Target, a Rieske domain-containing protein: MNESNEHNLGDFSNLENGELLSCEVGNLEILLCRVEGKIYAIEDNCSHADTPLSEGRLSGFQINCPLHGASFDVRNGAHSGPPAYTGVRCFEISETDSGVTVKIENENSEPEDGPQTGFFQTR

Starting nanobody binder, numbered sequentially along the chain: QLQLVESGGGLVQAGGSMRLSCAASRNVVPNPMGWHRQAPGKQRELVAKIEGGSTDYADSVKGRFTISRDNTKNTVYLQMNSLKVEDTAVYYCAAYSQRYDETYWGQGTQVTVSS

A model of the two together, with the target as the first chain:
Amino acid sequence: MNESNEHNLGDFSNLENGELLSCEVGNLEILLCRVEGKIYAIEDNCSHADTPLSEGRLSGFQINCPLHGASFDVRNGAHSGPPAYTGVRCFEISETDSGVTVKIENENSEPEDGPQTGFFQTR
Amino acid sequence: QLQLVESGGGLVQAGGSMRLSCAASRNVVPNPMGWHRQAPGKQRELVAKIEGGSTDYADSVKGRFTISRDNTKNTVYLQMNSLKVEDTAVYYCAAYSQRYDETYWGQGTQVTVSS
């Protein structure tokens, strides 16, 4: 059985260079952005301030946290020093004619077989 | 946390068209988003949903309604054509967040189809 943990996010061809947005993939918040024609994916949470990085400012390959100015490289999640002391998760992502696919690998993979309460709860 | 704001409702003559919009405060792609409606005296029913690249519709609206989504604007749309008086209802945008296992609802927008 092939469990790739791949998620098709749909069409992002109208996401322009320098633009970014937050997506929810499984139980994660993921920042998507386009820089120099390529799309990148990192965890949408500043490791220092617990604040969405997607609410910050993208300059080149650096995303700046809106609260404390921590900076992270969108290509690999690496921090640029204080106030951040750790990077953020970086995700493998690809873009084809079929849309954007992100791969999420978890060391302790926990499938989310939630209840039947999803989008169409009737109660 | 997640806020949904519908717009585009109003009064339209039977046979006419109307487009509803629902802006989300953040993107929940690929989780489901869509539209429900509630006519007076009736239960809320699913009208259309989009999940990833897949769409699904209630039988009563197939061929007349089209759901679409602009992922960069965090917005889902419902294009309603060939409207009938029985389409009169409050239309609610809904979105599911798998992260929080929670369905979020907008405040609703009234659509009234007059004969």

All structures and binding outcomes described here were computed rather than measured.

## Design 1: P30N+M33I

P30N+M33I was evaluated for its effect on binding, and the prediction was unfavorable. In CDR1 of the starting binder, the first reference, P30 rested against target V25, while M33 had no consistent partner. The variant could not be placed reliably on the target, and the effects of the two mutations could not be separated. Neither was kept.

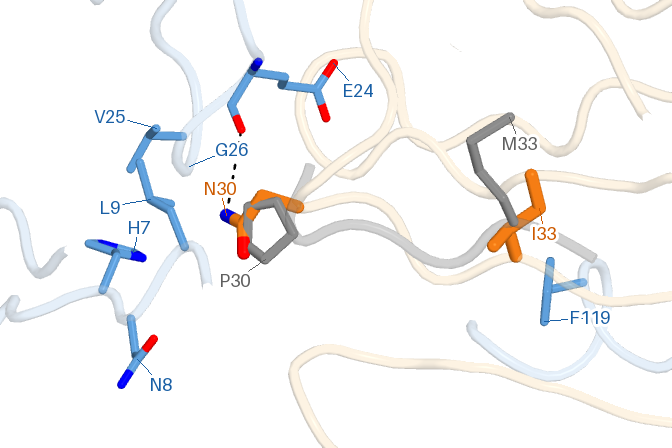
P30N+M33I near target E24, V25 and F119, with old side chains in gray, new ones in orange and target residues in blue. Dashes in these pictures mark polar contacts in a single prediction; the discussion ignores those that don't recur across predictions.

## Design 2: P30L

P30L registered as a predicted regression from the reference and was dropped. Leucine preserved the nonpolar character of the proline that met target V25, yet no dependable binding geometry emerged. Proline's restriction of the CDR1 backbone may have mattered more than its hydrophobicity.

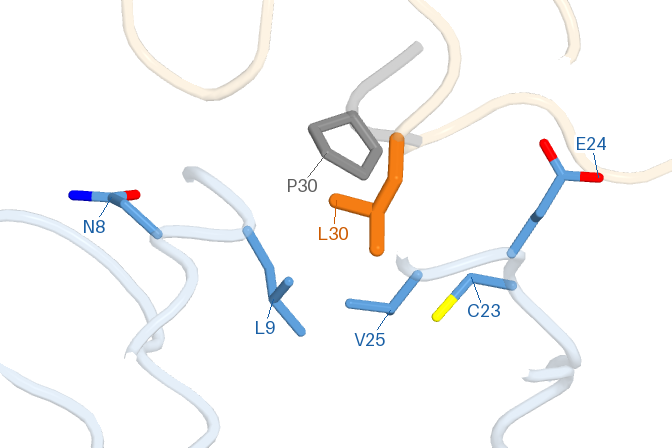
P30L with target L9, C23, E24 and V25.

## Design 3: S97T

With S97T included, the binder was expected to underperform the reference. S97 in CDR3 hydrogen-bonded to target E24. Threonine retains a hydroxyl, but its added methyl group may have hindered that bond, although the complex was too uncertain to show this. Serine was retained.

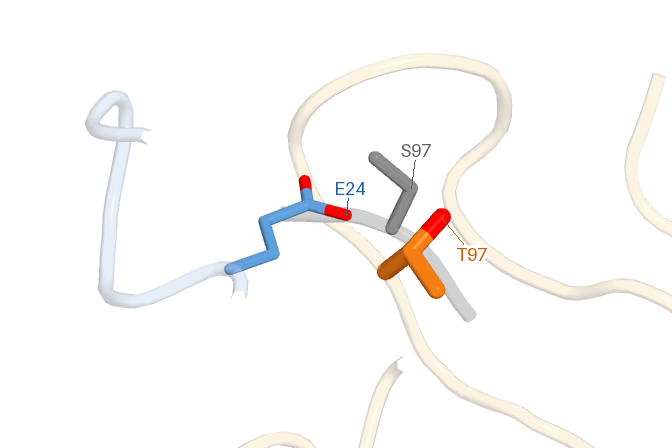
S97T beside target E24.

## Design 4: Q98E

Of the reference and the Q98E variant, the better predicted binder was the variant. This CDR3 residue still lay against target G26 but lost its backbone hydrogen bond to target E24. In CDR1, V28 gained packing with target S22, E24 and E29, while binder N27 lost its contacts with target C23 and E24, and binder V29 left target L9. The glutamate formed no new interaction itself, so the benefit may have come from the rearranged CDR1. This design became the reference.

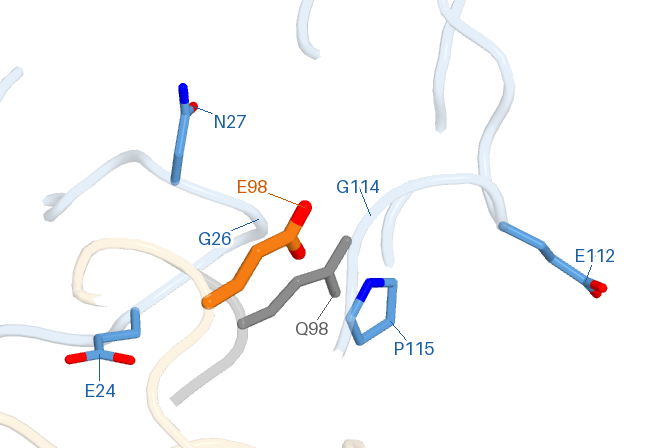
Q98E with target E24, G26, N27 and E112.

## Design 5: P30F

Binding was examined for P30F, and the computed result was a large loss relative to the reference. P30 now had no persistent target contact, yet replacing it with phenylalanine left the binder without a well-defined placement. This again suggested that proline helped shape CDR1, and it was retained.

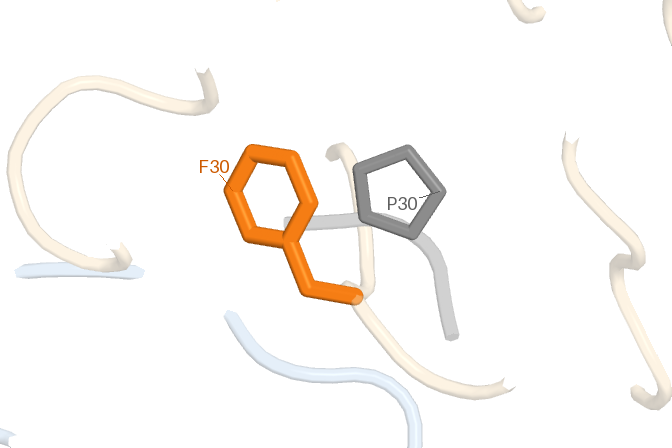
P30F, with no target residue near enough to be drawn.

## Design 6: N31M

Adding N31M was predicted to make binding much weaker. N31 in CDR1 only grazed target E24, and the variant gave no trustworthy complex, so the contacts did not explain the size of the loss. A long nonpolar side chain may have been a poor neighbor for the carboxylate. The mutation was discarded.

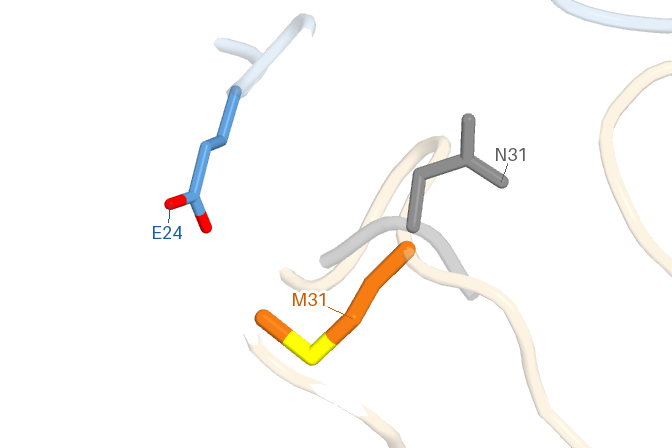
N31M beside target E24.

## Design 7: S97N

S97N was assessed for its effect on binding, and the prediction was strongly unfavorable. The hydrogen bond from binder S97 to target E24 could not be followed in the poorly defined variant complex. Since both threonine and asparagine can donate hydrogen bonds, serine's small size probably mattered as well. The reference was unchanged.

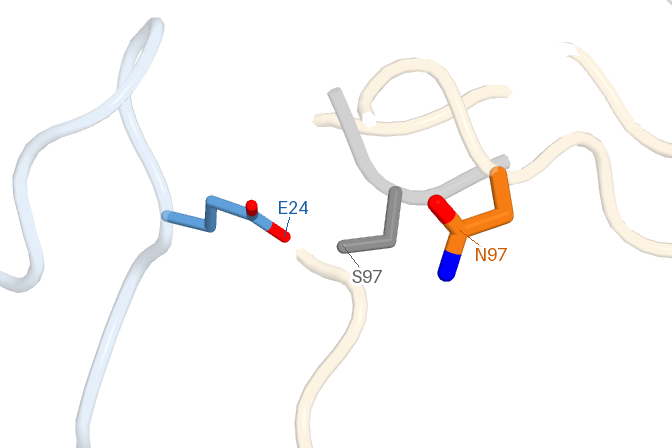
S97N beside target E24.

## Design 8: V29I

V29I registered as a predicted improvement on the reference. V29 in CDR1 formed backbone-to-backbone hydrogen bonds with target S22 and E24 and touched target C23. Isoleucine preserved these interactions and also reached target L21, plausibly adding hydrophobic burial along the same strand. The binder carrying V29I+Q98E became the reference.

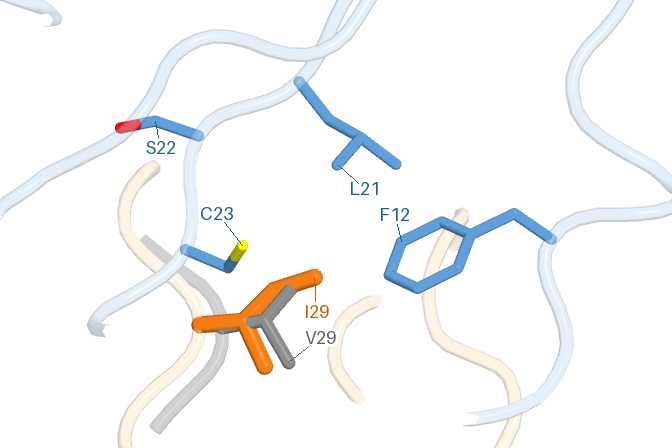
V29I with target F12, L21, S22 and C23.

## Design 9: N31M

With N31M included on the new background, the binder was expected to fall far short of the reference. Binder N31 still made only marginal contact with target E24, and methionine again left the binding mode unresolved. The added packing at I29 apparently did not make this position more tolerant, and N31 was kept.

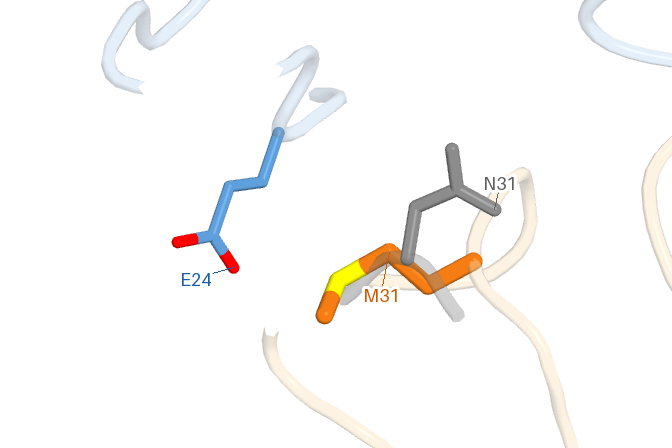
N31M next to target E24.

## Design 10: M33R+G53E

Between the reference and the M33R+G53E variant, the prediction favored the reference. R33 in CDR1, like methionine, merely brushed target F120. In CDR2, G53 had skimmed target N8, L9 and G10, whereas E53 packed against target N8, G10 and S98. Binder N71, E98 and R99 also gained contacts, but binder R26 lost its salt bridge to target E24. That loss may have outweighed the additions, though neither mutation could be singled out. Both were dropped.

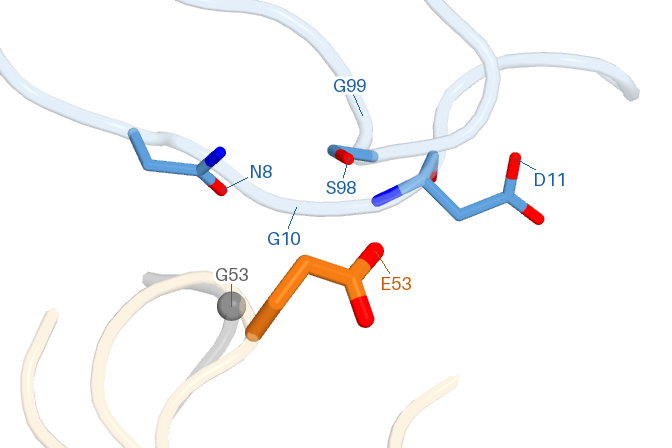
G53E with target N8, G10, D11 and S98.

## Design 11: P30F

P30F was examined again, now alongside I29, and the result was a large predicted loss of binding. Binder P30 made only glancing contact with target E24, and the variant had no reliable orientation. As before, disruption of the loop seemed likelier than the loss of a direct contact. Proline stayed.

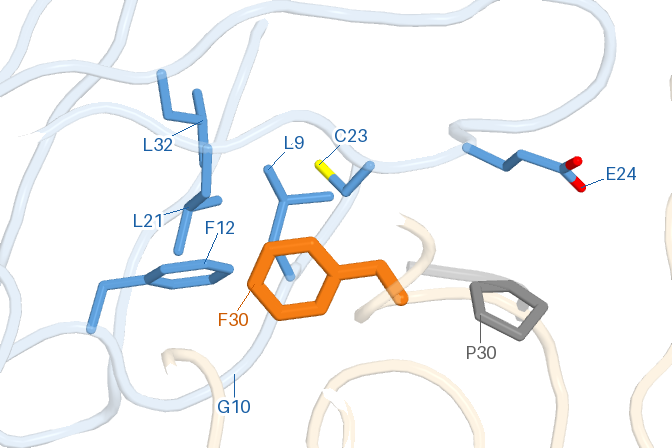
P30F laid onto the earlier design's pose, near target L9, F12, L21 and C23.

## Design 12: V28T

Adding V28T made no appreciable difference to predicted binding. Threonine, similar in shape to valine, maintained this CDR1 position's packing with target S22, C23 and E29 and added a hydrogen bond to S22. Binder G53 also gained a backbone hydrogen bond with target N8. The new bonds may only have repaid the cost of displacing water. V28T was not carried forward.

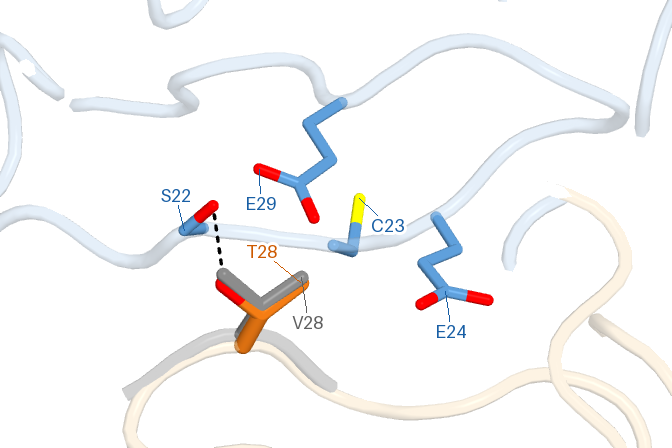
V28T with target S22, C23, E24 and E29.

## Design 13: K49H+G52Q

K49H+G52Q was evaluated, and its predicted effect on binding was strongly unfavorable. In CDR2, K49 lay against target F120, and G52 sat at the edge of target N8, L9 and G10. The variant could not be positioned with confidence. Histidine may have lacked lysine's reach, or glutamine may have crowded a site suited to glycine, but neither was tested alone. Both were rejected.

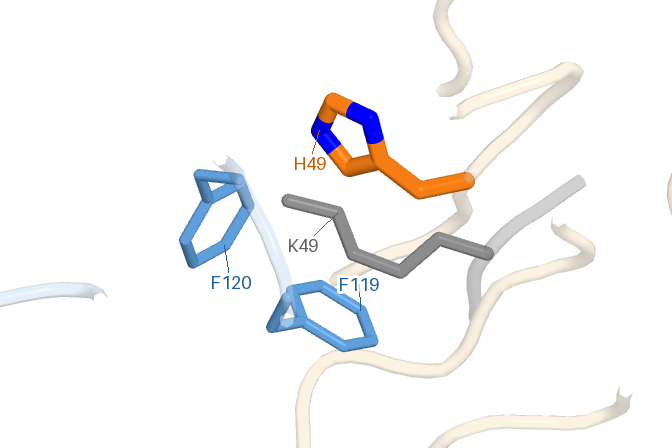
K49H with target F119 and F120.

## Design 14: N27T+E51N

N27T+E51N registered essentially no predicted change from the reference. Binder N27 in CDR1 lightly touched target S22, S54 and E55, and threonine kept only the faint S22 contact. Position 51 in CDR2 had no regular partner in either form. Both sites appeared peripheral, and the reference was retained.

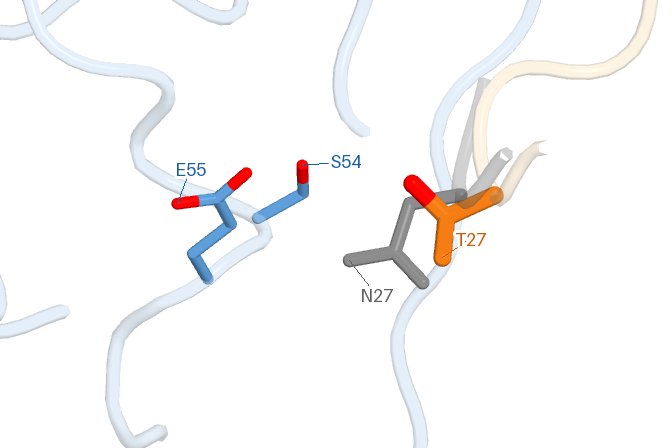
Binder N27T near target S54 and E55.

## Design 15: T103Y

With T103Y included, the binder was expected to track the reference closely. T103 in CDR3 contacted target F119, while tyrosine spread across target Q116, F119, F120 and Q121. However, binder Y96 lost its packing with F119, and binder T72 lost target L15. The larger ring seemed to redistribute contacts without net benefit and was not adopted.

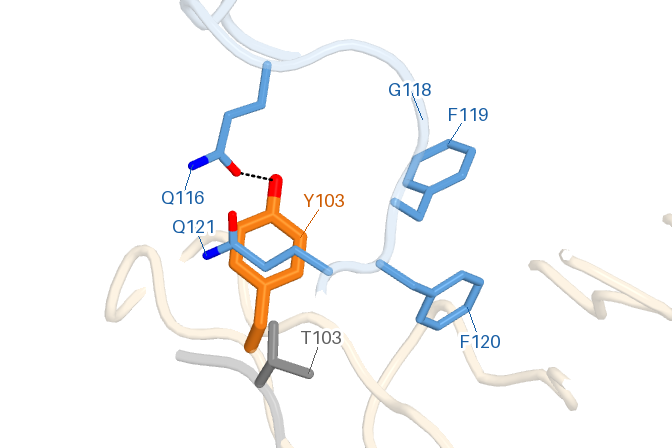
T103Y with target Q116, F119, F120 and Q121.

## Design 16: G53Y+E98Q

Of the reference and the G53Y+E98Q variant, the better predicted binder was the reference, by a wide margin. Restoring glutamine at binder position 98 removed a negative charge near target E112, which in principle should relieve repulsion. Tyrosine, however, added bulk where binder G53 just reached target N8, L9 and G10. Crowding there was plausible but unconfirmed, because no credible complex was obtained. The pair was discarded.

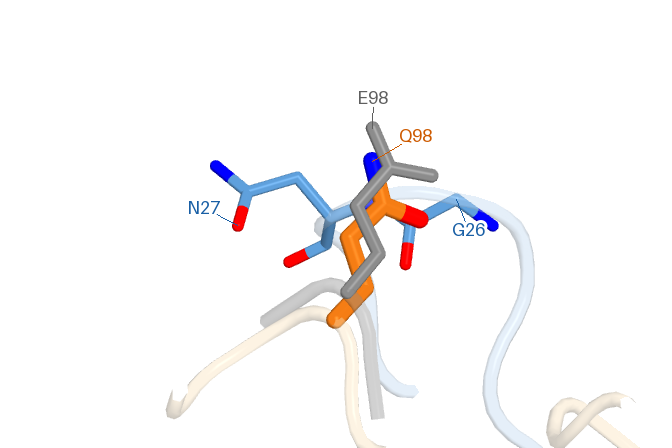
E98Q laid onto the earlier design's pose, near target G26 and N27.

## Design 17: P32A+E98Q

Binding was examined for P32A+E98Q, and the computed result was a gain over the reference. Binder Q98 stayed against target G26 and replaced the like-charge approach to target E112 with packing and a hydrogen bond. In CDR1, A32 contacted both target F119 and F120, where proline had met only F120. Binder I29 also reached target F12, and binder N31 gained packing and a backbone hydrogen bond with target E24.

Charge relief and a more adaptable CDR1 could both have contributed. The contrast with design 16 cast suspicion on G53Y there, without isolating it. This variant became the reference.

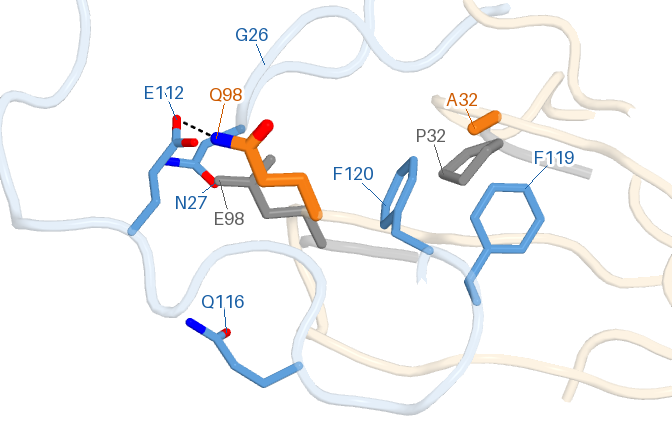
P32A+E98Q with target G26, E112, F119 and F120.

## Design 18: V28D+I29K

Adding V28D+I29K was predicted to make binding much weaker. Binder D28 gave up valine's packing with target S22, C23, E24 and E29 and placed a negative charge near E29. Binder K29 kept the backbone hydrogen bonds and the contact with target C23 but lost target F12 and L21. The binder shifted, and its N31, A32 and R99 also lost contacts. Charged side chains appeared ill suited to this part of CDR1, although their separate costs were unknown. Neither was kept.

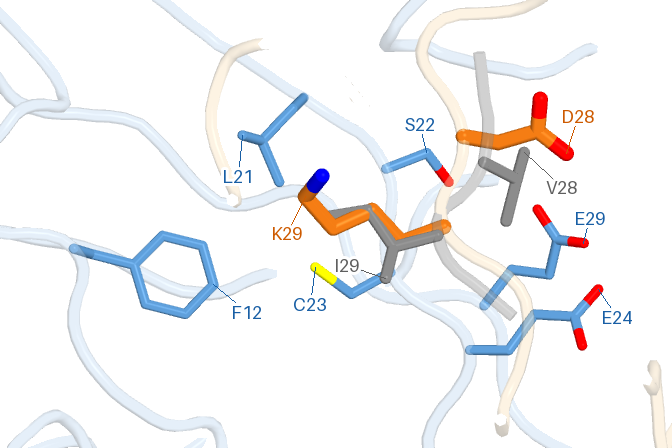
V28D+I29K with target F12, L21, C23 and E29.

## Overall best design and target preferences

The best binder was design 17: QLQLVESGGGLVQAGGSMRLSCAASRNVIPNAMGWHRQAPGKQRELVAKIEGGSTDYADSVKGRFTISRDNTKNTVYLQMNSLKVEDTAVYYCAAYSQRYDETYWGQGTQVTVSS

It differed from the start by V29I+P32A, position 98 having returned to glutamine. It was predicted to bind far better than the starting nanobody, with moderate confidence in the modelled interface.

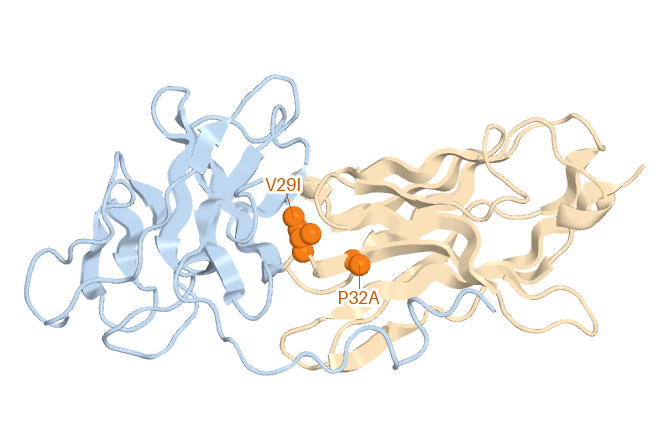
The final complex, with the target in pale blue, the binder in pale orange and the side chains changed by V29I+P32A as orange spheres.

The predictions favored a CDR1 that paired with the target strand from L21 to E24. This called for an uncharged, branched residue at binder position 28, either valine or threonine, and isoleucine at 29 to reach target F12 and L21. The target's acidic residues were best met by polar or basic partners: binder N31 and the small S97 at E24, binder R26 at E29, and binder Q98 at E112. The preference at 98 was less settled, since glutamate improved the starting binder and glutamine returned successfully only together with A32.

Target F119 and F120 formed a second, aromatic anchor, surrounded by binder A32, H36, K49, A94, Y96 and T103, and a larger ring at 103 brought no net gain. Binder framework residues D70, N71 and T72 supplied hydrogen bonds to the target loop bearing D11 and N14.

The predictions disfavored replacing binder P30, enlarging S97, placing methionine at 31 and charging 28 and 29 together. Designs that enlarged G52 or G53 also fared worse, although each carried a second mutation. Extra contacts did not ensure better predicted binding, and residues with little direct contact were not always safe to change.